A tryptophan on one of the target's strands is the landmark of this site, with side chains from all three binder helices gathered around it. The target is a GCN5-related N-acetyltransferase from Haliscomenobacter, and its partner is a 63-residue minibinder.

Target sequence: MENNIEIQAVQSHELPFLVQMSRDTFVHNYAHLNEPIFFQQYLDKAFDPEQVAAEWSDPLNRFFWVKVNGEYAGYCKLMLGAAVKGLEAAGTQVLEIQRIYVLDAYQKLGLGKLMLQKALAIAAENELTWIWLGVWEDNHKAINWYTSQGFEPFGEHTFWMGDDPQRDWLMRRKV

Starting binder: QPMTYLEQLDDIARRLYHTKDPKVRQALIEERHRLLDEMKHTPEGLAALREYRRQGESAALFA

The two are predicted to dock like this:
């Protein structure tokens, strides 16, 4: 018995479900790690339907699903061409992984690696030279996983969970 | 040279990291809110807000 795994671009008619899934995955993974007031502040802005639709419509943003046997199993949000502090020599030849999530029911199927491989392919198709991300400094499991995939630290920036500033490590990899 | 909006927001974050005094923290949060409100009223400020929101993403992977 083999799983049928597909990666598909998010379509405009799927935007209400993207908002629902992205909010639900963020809540599931992070609500218990944050002060409720700050967490709710972030949720209300980041997963507002108008905000998500605006991001989806921006040609520098890319959203895709990973599906297992036709079921939605996760999603990824990328941003192309936005220069980042610490990679000045690359200029706009960079791709950021802004969100990458796999639903609990579909974990341990290698979907994270497949989504990373898709992001690398998008970067190569657009002649970008670096892929990078910010990851919460205390997310040691994710940091270790990205390191195993060839990422290395190169800086830090602030992630605002509402009014609560949190530190992300910036990690990069050659495309 | 005056600090850009993004530099001011980063400065507020650094100051919040280094204080536990509730009164100082509340004043910094209010300063951030005033700055964000100010940014809504000019083209330069709106451009900075768009960039600020893009920089505020944090990748997570649960594989």
């Amino acid at each position: 018995m083999e799983n049928n795994i597909e990666i598909q671009a998010v379509q405009s008619h799927e935007l209400p479900f993207l908002v629902q899934m992205s909010r639900d995955t963020f809540v599931h993974n992070y609500a218990h790690l944050n002060e409720p007031i700050f967490f709710q502040q972030y949720l209300d802005k980041a997963f507002d339907p108008e905000q998500v639709a605006a991001e989806w419509s921006d040609p520098l943003n890319r959203f895709f699903w990973v599906k297992v046997n036709g079921e939605y199993a996760g999603y990824c949000k990328l941003m192309l061409g936005a220069a980042v502090k610490g990679l000045e020599a690359a200029g706009t030849q960079v791709l950021e992984i802004q969100r990458i999530y796999v639903l609990d029911a579909y974990q341990k199927l290698g979907l994270g690696k497949l989504m990373l491989q898709k992001a690398l392919a998008i970067a190569a198709e657009n002649e970008l030279t670096w892929i990078w991300l910010g990851v919460w400094e205390d997310n040691h499991k994710a940091i270790n996983w990205y390191t195993s995939q060839g990422f290395e630290p190169f800086g830090e920036h602030t992630f605002w969970m509402g009014d609560d500033p949190q530190r992300d490590w910036l990690m990069r990899r050659k495309v | 040279q005056p600090m850009t909006y993004l530099e001011q927001l980063d400065d507020i974050a650094r100051r919040l990291y280094h204080t536990k005094d509730p009164k100082v923290r509340q004043a910094l949060i209010e300063e951030r809110h005033r700055l964000l409100d100010e940014m809504k009223h000019t083209p330069e400020g709106l451009a900075a807000l768009r960039e600020y929101r893009r920089q505020g993403e944090s990748a997570a992977l649960f594989a």

Nothing here has been measured: the structures and the effects on binding all come from a structure prediction model.

That tryptophan is target W160, and binder residues A13, L16, R32 and Y52 all rest against it. After its third helix, the binder trails off into a tail that passes target K77 and R99 and reaches I100 and W145. Each mutant below is ranked against the parent, meaning the best design so far.

## R54Y

Binder R54, in the third helix, lies against target M79. Within the binder, the R54Y change does not alter its predicted affinity for the target. Tyrosine keeps the M79 contact and hydrogen bonds to target D58, while binder R32 loses a bond to the backbone of target G162. Gain and loss may cancel, and the parent stays.

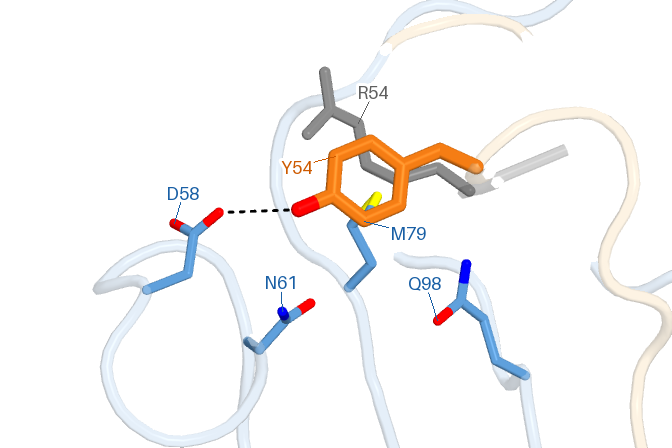
R54Y near target D58 and M79, with the old side chain in gray, the new one in orange and target residues in blue. Dashes in these pictures mark polar contacts in a single prediction; the text follows the consensus of the predictions, so the two can differ.

## E57D

In the binder's tail, E57 forms salt bridges with target K77 and R99, touches Q98 and sits near the like charge of E55. With E57D in place, predicted binding stays level. Aspartate is one carbon shorter but keeps all those neighbors, so the extra reach seems unnecessary. The parent keeps its glutamate.

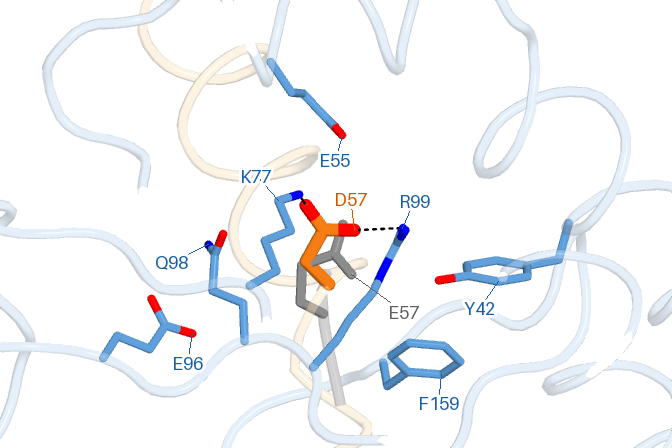
E57D among target E55, K77, Q98 and R99.

## F62P

Near the binder's end, F62 only grazes target V102 and Q107. The model flags F62P as probably tighter than the parent. Proline settles against target I100, G112 and W145, although binder Y17 loses touch with target Q166. Its ring restricts the backbone, which may hold the tail against this nonpolar patch. This mutant becomes the parent.

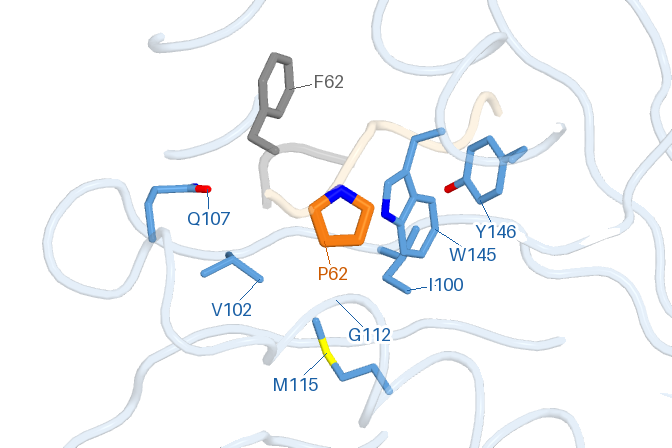
F62P with target I100, V102, Q107, G112 and W145.

## Q55S/E57L

Binder Q55 leans on target H157, and binder E57 pairs with target K77 and R99. Given Q55S/E57L, the model would expect diminished binding. It cannot place this mutant reliably, so there are no new contacts to read. Serine has less reach and leucine cannot form salt bridges, but neither can be singled out. Both are dropped.

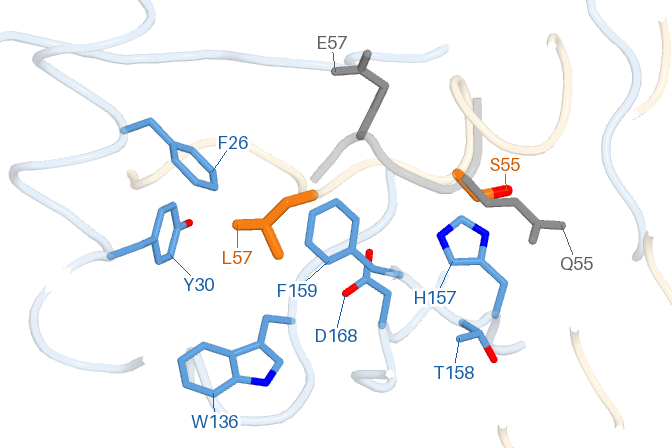
Q55S/E57L, shown with target Y30, W136, H157 and F159.

## Y17V

From the binder's first helix, Y17 hydrogen bonds to the target backbone at P165 and R167. The computed result for Y17V is weaker binding, with the binder's position left uncertain. Valine is short and has no hydroxyl, so it presumably cannot replace those bonds. Y17 stays.

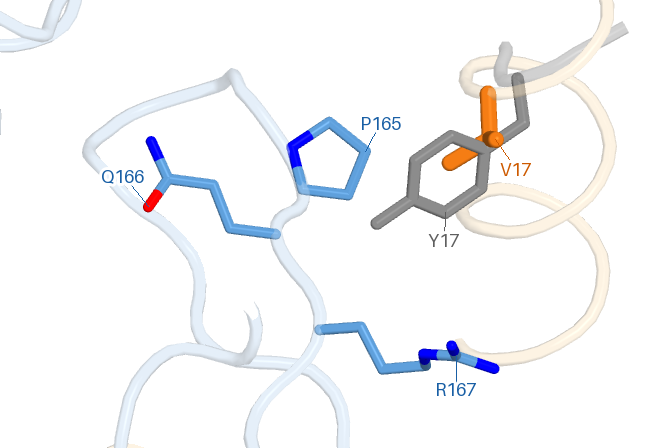
Y17V beside target P165, Q166 and R167.

## A13Y/R54P

Binder A13 nestles against target W160 and P165. In this parent, binder R54 touches target M79 and A82, bonds to the backbone of A82 and A83, and forms a salt bridge with E96. The A13Y/R54P change sharply decreases the binder's predicted affinity.

No dependable arrangement of the complex emerges. Tyrosine could crowd a tight space, and proline could disrupt the third helix while removing arginine's polar contacts. Either or both may be responsible, and neither is kept.

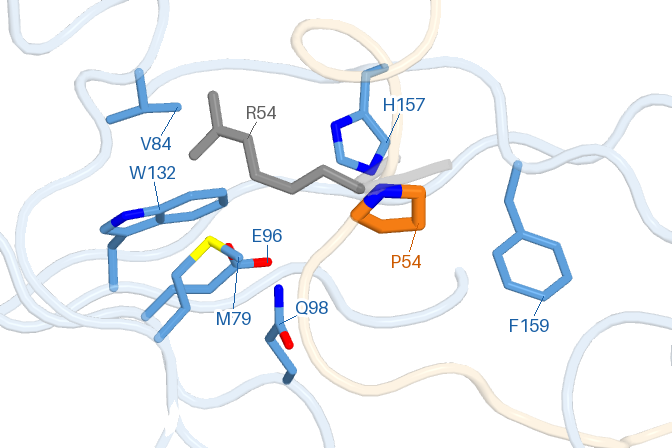
R54P, with the mutant laid onto the earlier design's pose, near target M79, E96 and Q98.

## E57F

Binder E57 still has its salt bridges to target K77 and R99. With E57F in place, modelled binding holds steady. The ring lies against target K77, Q98 and R99. That packing, along with relief from the nearby negative charge of target E55, may make up for the lost bridges. The parent is unchanged.

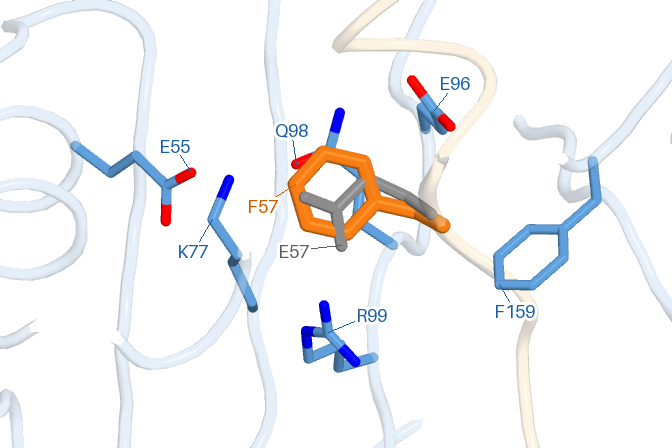
E57F with target E55, K77, Q98 and R99.

## G56Q

Binder G56 begins the tail, and its backbone hydrogen bonds to target Y42. The prediction flags G56Q as probably tighter than the parent. Glutamine preserves that bond, rests against target W160 and hydrogen bonds to the tryptophan's backbone. These additions seem to outweigh the loss of binder R54's bonds to target A82 and A83. G56Q joins F62P in the parent.

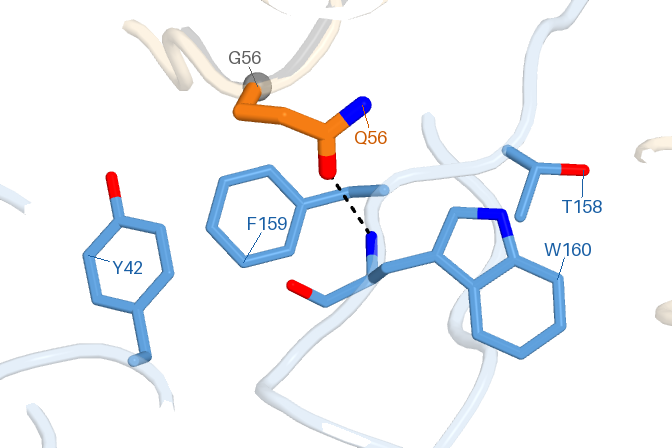
G56Q near target Y42, F159 and W160.

## E57Q/P62G

Binder E57 pairs with target K77 and R99, while binder P62 now sits against target V102. Given E57Q/P62G, the model expects diminished binding. Glutamine trades the salt bridges for hydrogen bonds, and glycine only skims target V102, G112 and W145.

Since E57F gives up the charge at no apparent cost, a floppier, less well packed tail is the likelier cause, though P62G is not tested alone. The pair is set aside.

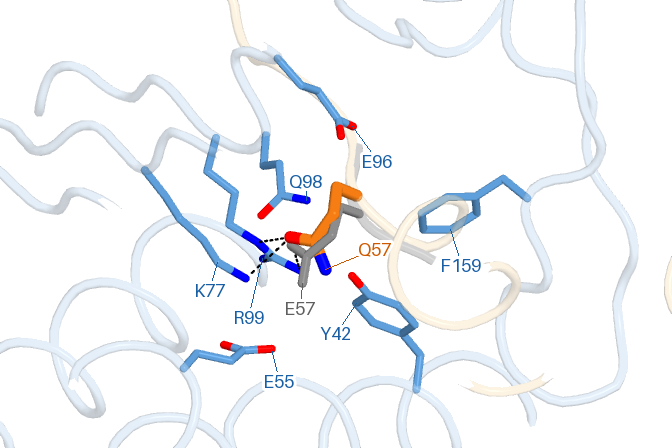
E57Q among target E55, K77, Q98 and R99.

## A13I

The methyl group of binder A13 fits against target T158, W160 and P165. For A13I, the computation gives much weaker binding and no trustworthy placement. There is probably too little room for a bulky side chain, which would also fit the large drop with A13Y/R54P. Alanine stays.

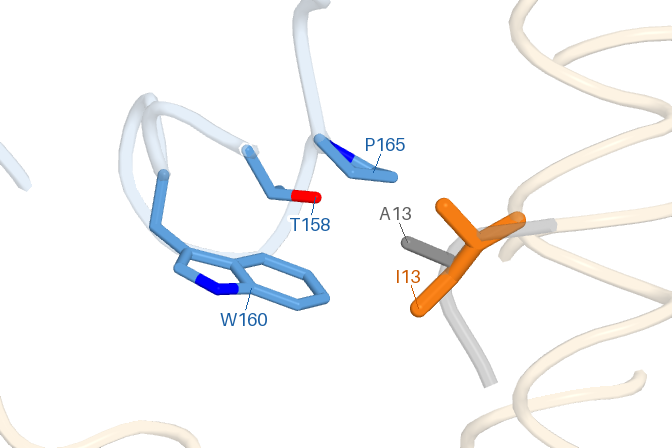
A13I facing target T158, W160 and P165.

## R32V/Y52L

Binder R32 and Y52 both touch target W160, and R32 adds a salt bridge to target D163 and a bond to the G162 backbone. The R32V/Y52L change decreases the binder's predicted affinity. Valine still reaches W160 but loses both polar links, and leucine hardly meets the ring. Either loss could matter, and contacts gained elsewhere apparently fail to compensate. Neither mutation is carried forward.

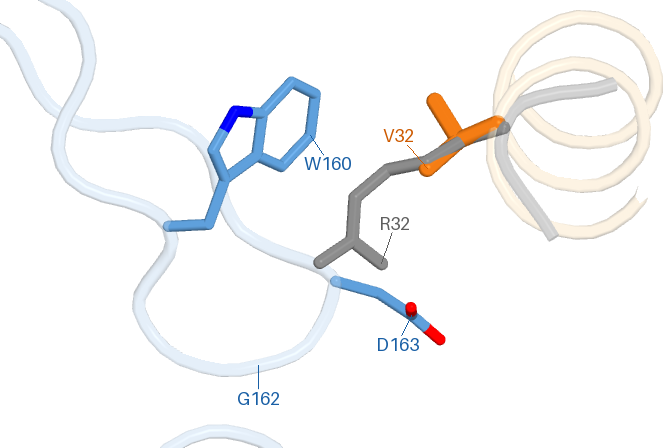
R32V beside target W160, G162 and D163.

## E57K

Binder E57 sits among mixed target charges: positive K77 and R99, and negative E55. With E57K in place, computed binding stays level. Lysine forms a salt bridge with E55 and packs along Q98 and R99, but now has the like charge of K77 nearby. This patch seems to offer either charge both attraction and repulsion. The parent retains E57.

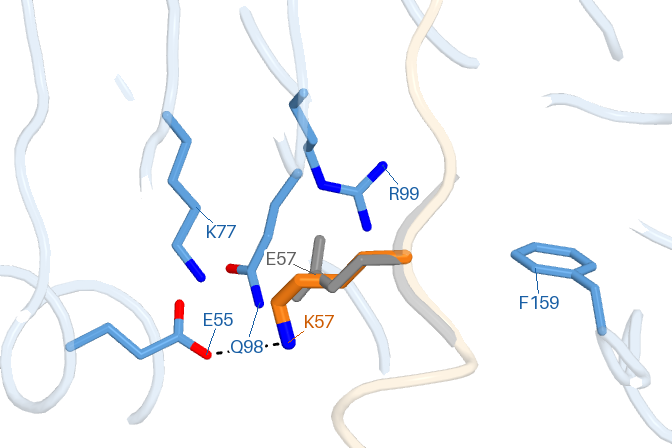
E57K with target E55, K77, Q98 and R99.

## L16V

Binder L16, in the first helix, contacts target W160 and P165. The model flags L16V as probably looser than the parent. Valine keeps only the P165 contact, and binder A13, R32 and Q55 also lose interactions. Valine branches close to the backbone and suits helices poorly, so its shape may disturb how this helix sits. The mutation is not kept.

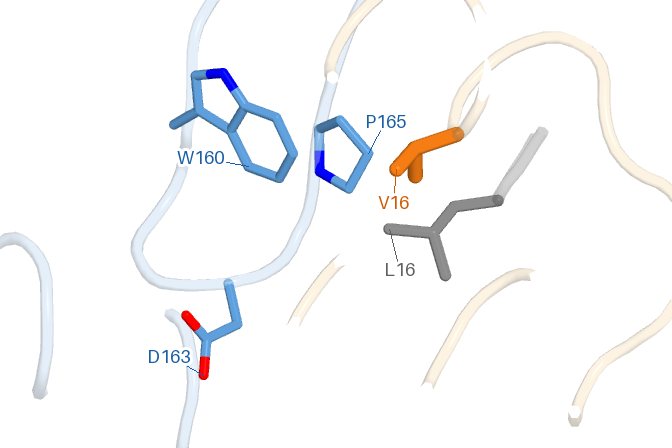
L16V near target W160, D163 and P165.

## L9V

Earlier in the same helix, binder L9 just brushes target W160. Given L9V, the model would expect unaltered binding. Valine makes fuller contact with W160, and the contacts do not explain why that brings no gain. L9 remains.

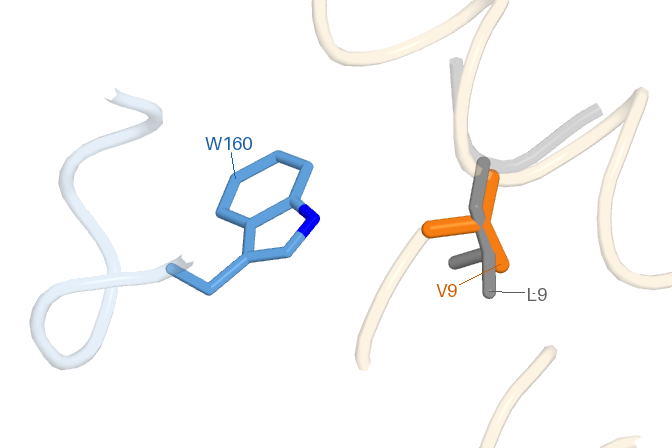
L9V next to target W160.

## A63S

The binder's last residue, A63, has only glancing contact with target Q107 and K141. Computed binding for A63S is unchanged. Serine is similarly aloof from target N29, D104 and Q107, suggesting that the tip of the tail contributes little. The parent stands.

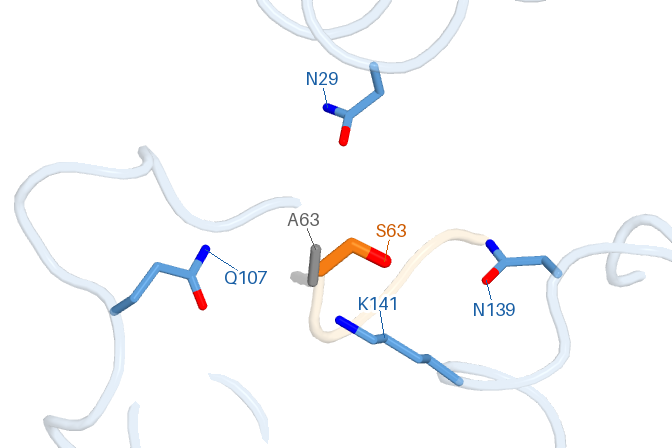
A63S with target N29, Q107 and K141.

## Q55I

Binder Q55 lies against target H157 and hydrogen bonds to it through its own backbone. The Q55I change leaves the binder's predicted affinity about where it was. Isoleucine keeps the packing without the bond, so covering H157 may be enough. Q55 is retained.

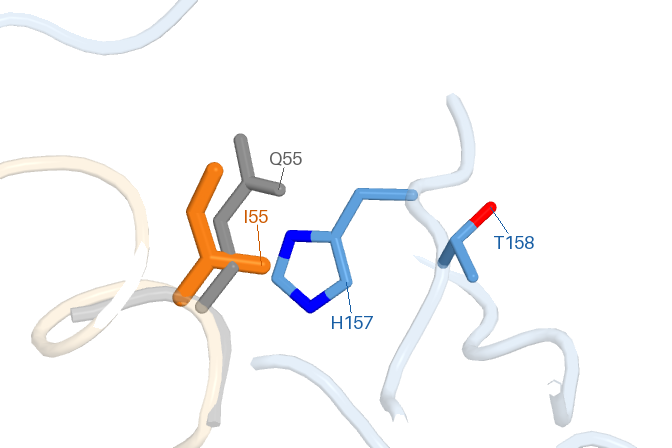
Q55I beside target H157 and T158.

## L16A/A60G

Binder L16 touches target W160 and P165, and binder A60 rests on target Y101. With L16A/A60G in place, predicted binding rises. Alanine at 16 keeps both contacts, while glycine only grazes target Y30, I100, Y101 and Y146. Binder Y17 gains a hydrogen bond to target E137 and binder I29 reaches W160, though some interactions disappear, including binder R32's bond to target G162.

Alanine favors helices and lacks valine's branch, which could explain the contrast with L16V. Glycine may also let the tail adjust. Neither is tested alone, so they enter the parent as a pair.

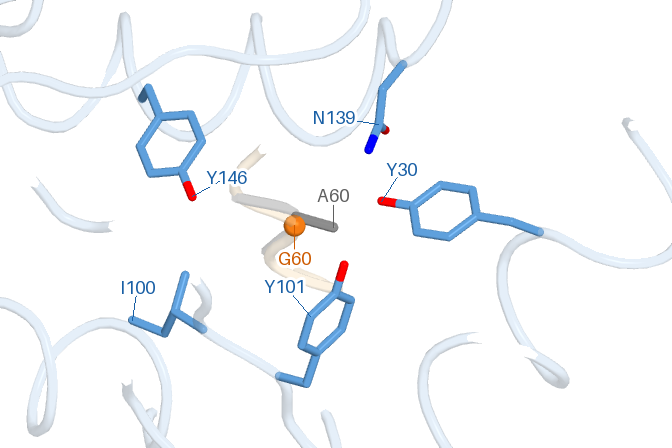
A60G among target Y30, I100, Y101 and Y146.

## What this target wants

The best design overall carries L16A/G56Q/A60G/F62P. It is predicted to bind far better than the start, with a confidently modelled interface.

Final binder: QPMTYLEQLDDIARRAYHTKDPKVRQALIEERHRLLDEMKHTPEGLAALREYRRQQESAGLPA

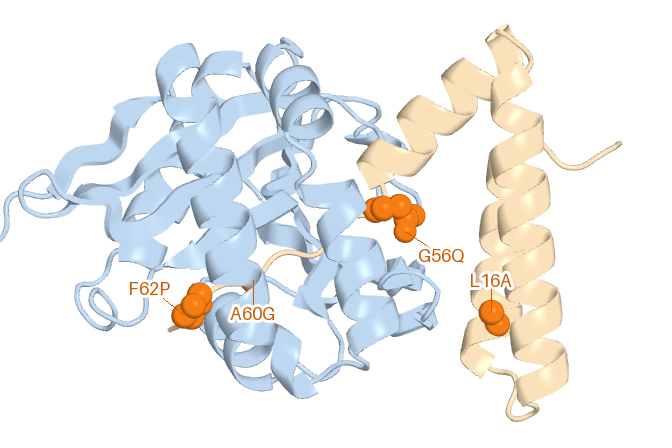
The whole final complex, with the target in pale blue, the binder in pale orange and side chains that differ from the start as orange spheres.

The predictions favor a close fit around target W160, supplied by binder positions 13, 16, 29, 32 and 56. Position 13 appears to need a small side chain, and 56 benefits from a glutamine that can reach the target backbone. At 16, alanine does well in company with G60. Around this core, the favored designs keep Y17 for its reach and hydroxyl, H33 for its bond to target D163, and the long side chains of R32 and Y52.

In the binder's tail, the predictions prefer proline at 62, while A59 pairs backbone to backbone with target G134. Position 57 is permissive despite its salt bridges, accepting acidic, basic and aromatic side chains. The single swaps at binder positions 9, 54, 55 and 63 also make little difference.

The model argues most strongly against bulk at binder position 13, and also against valine at 16 or 17. A13Y/R54P, Q55S/E57L, E57Q/P62G and R32V/Y52L are disfavored as pairs, with each mutation's share unresolved.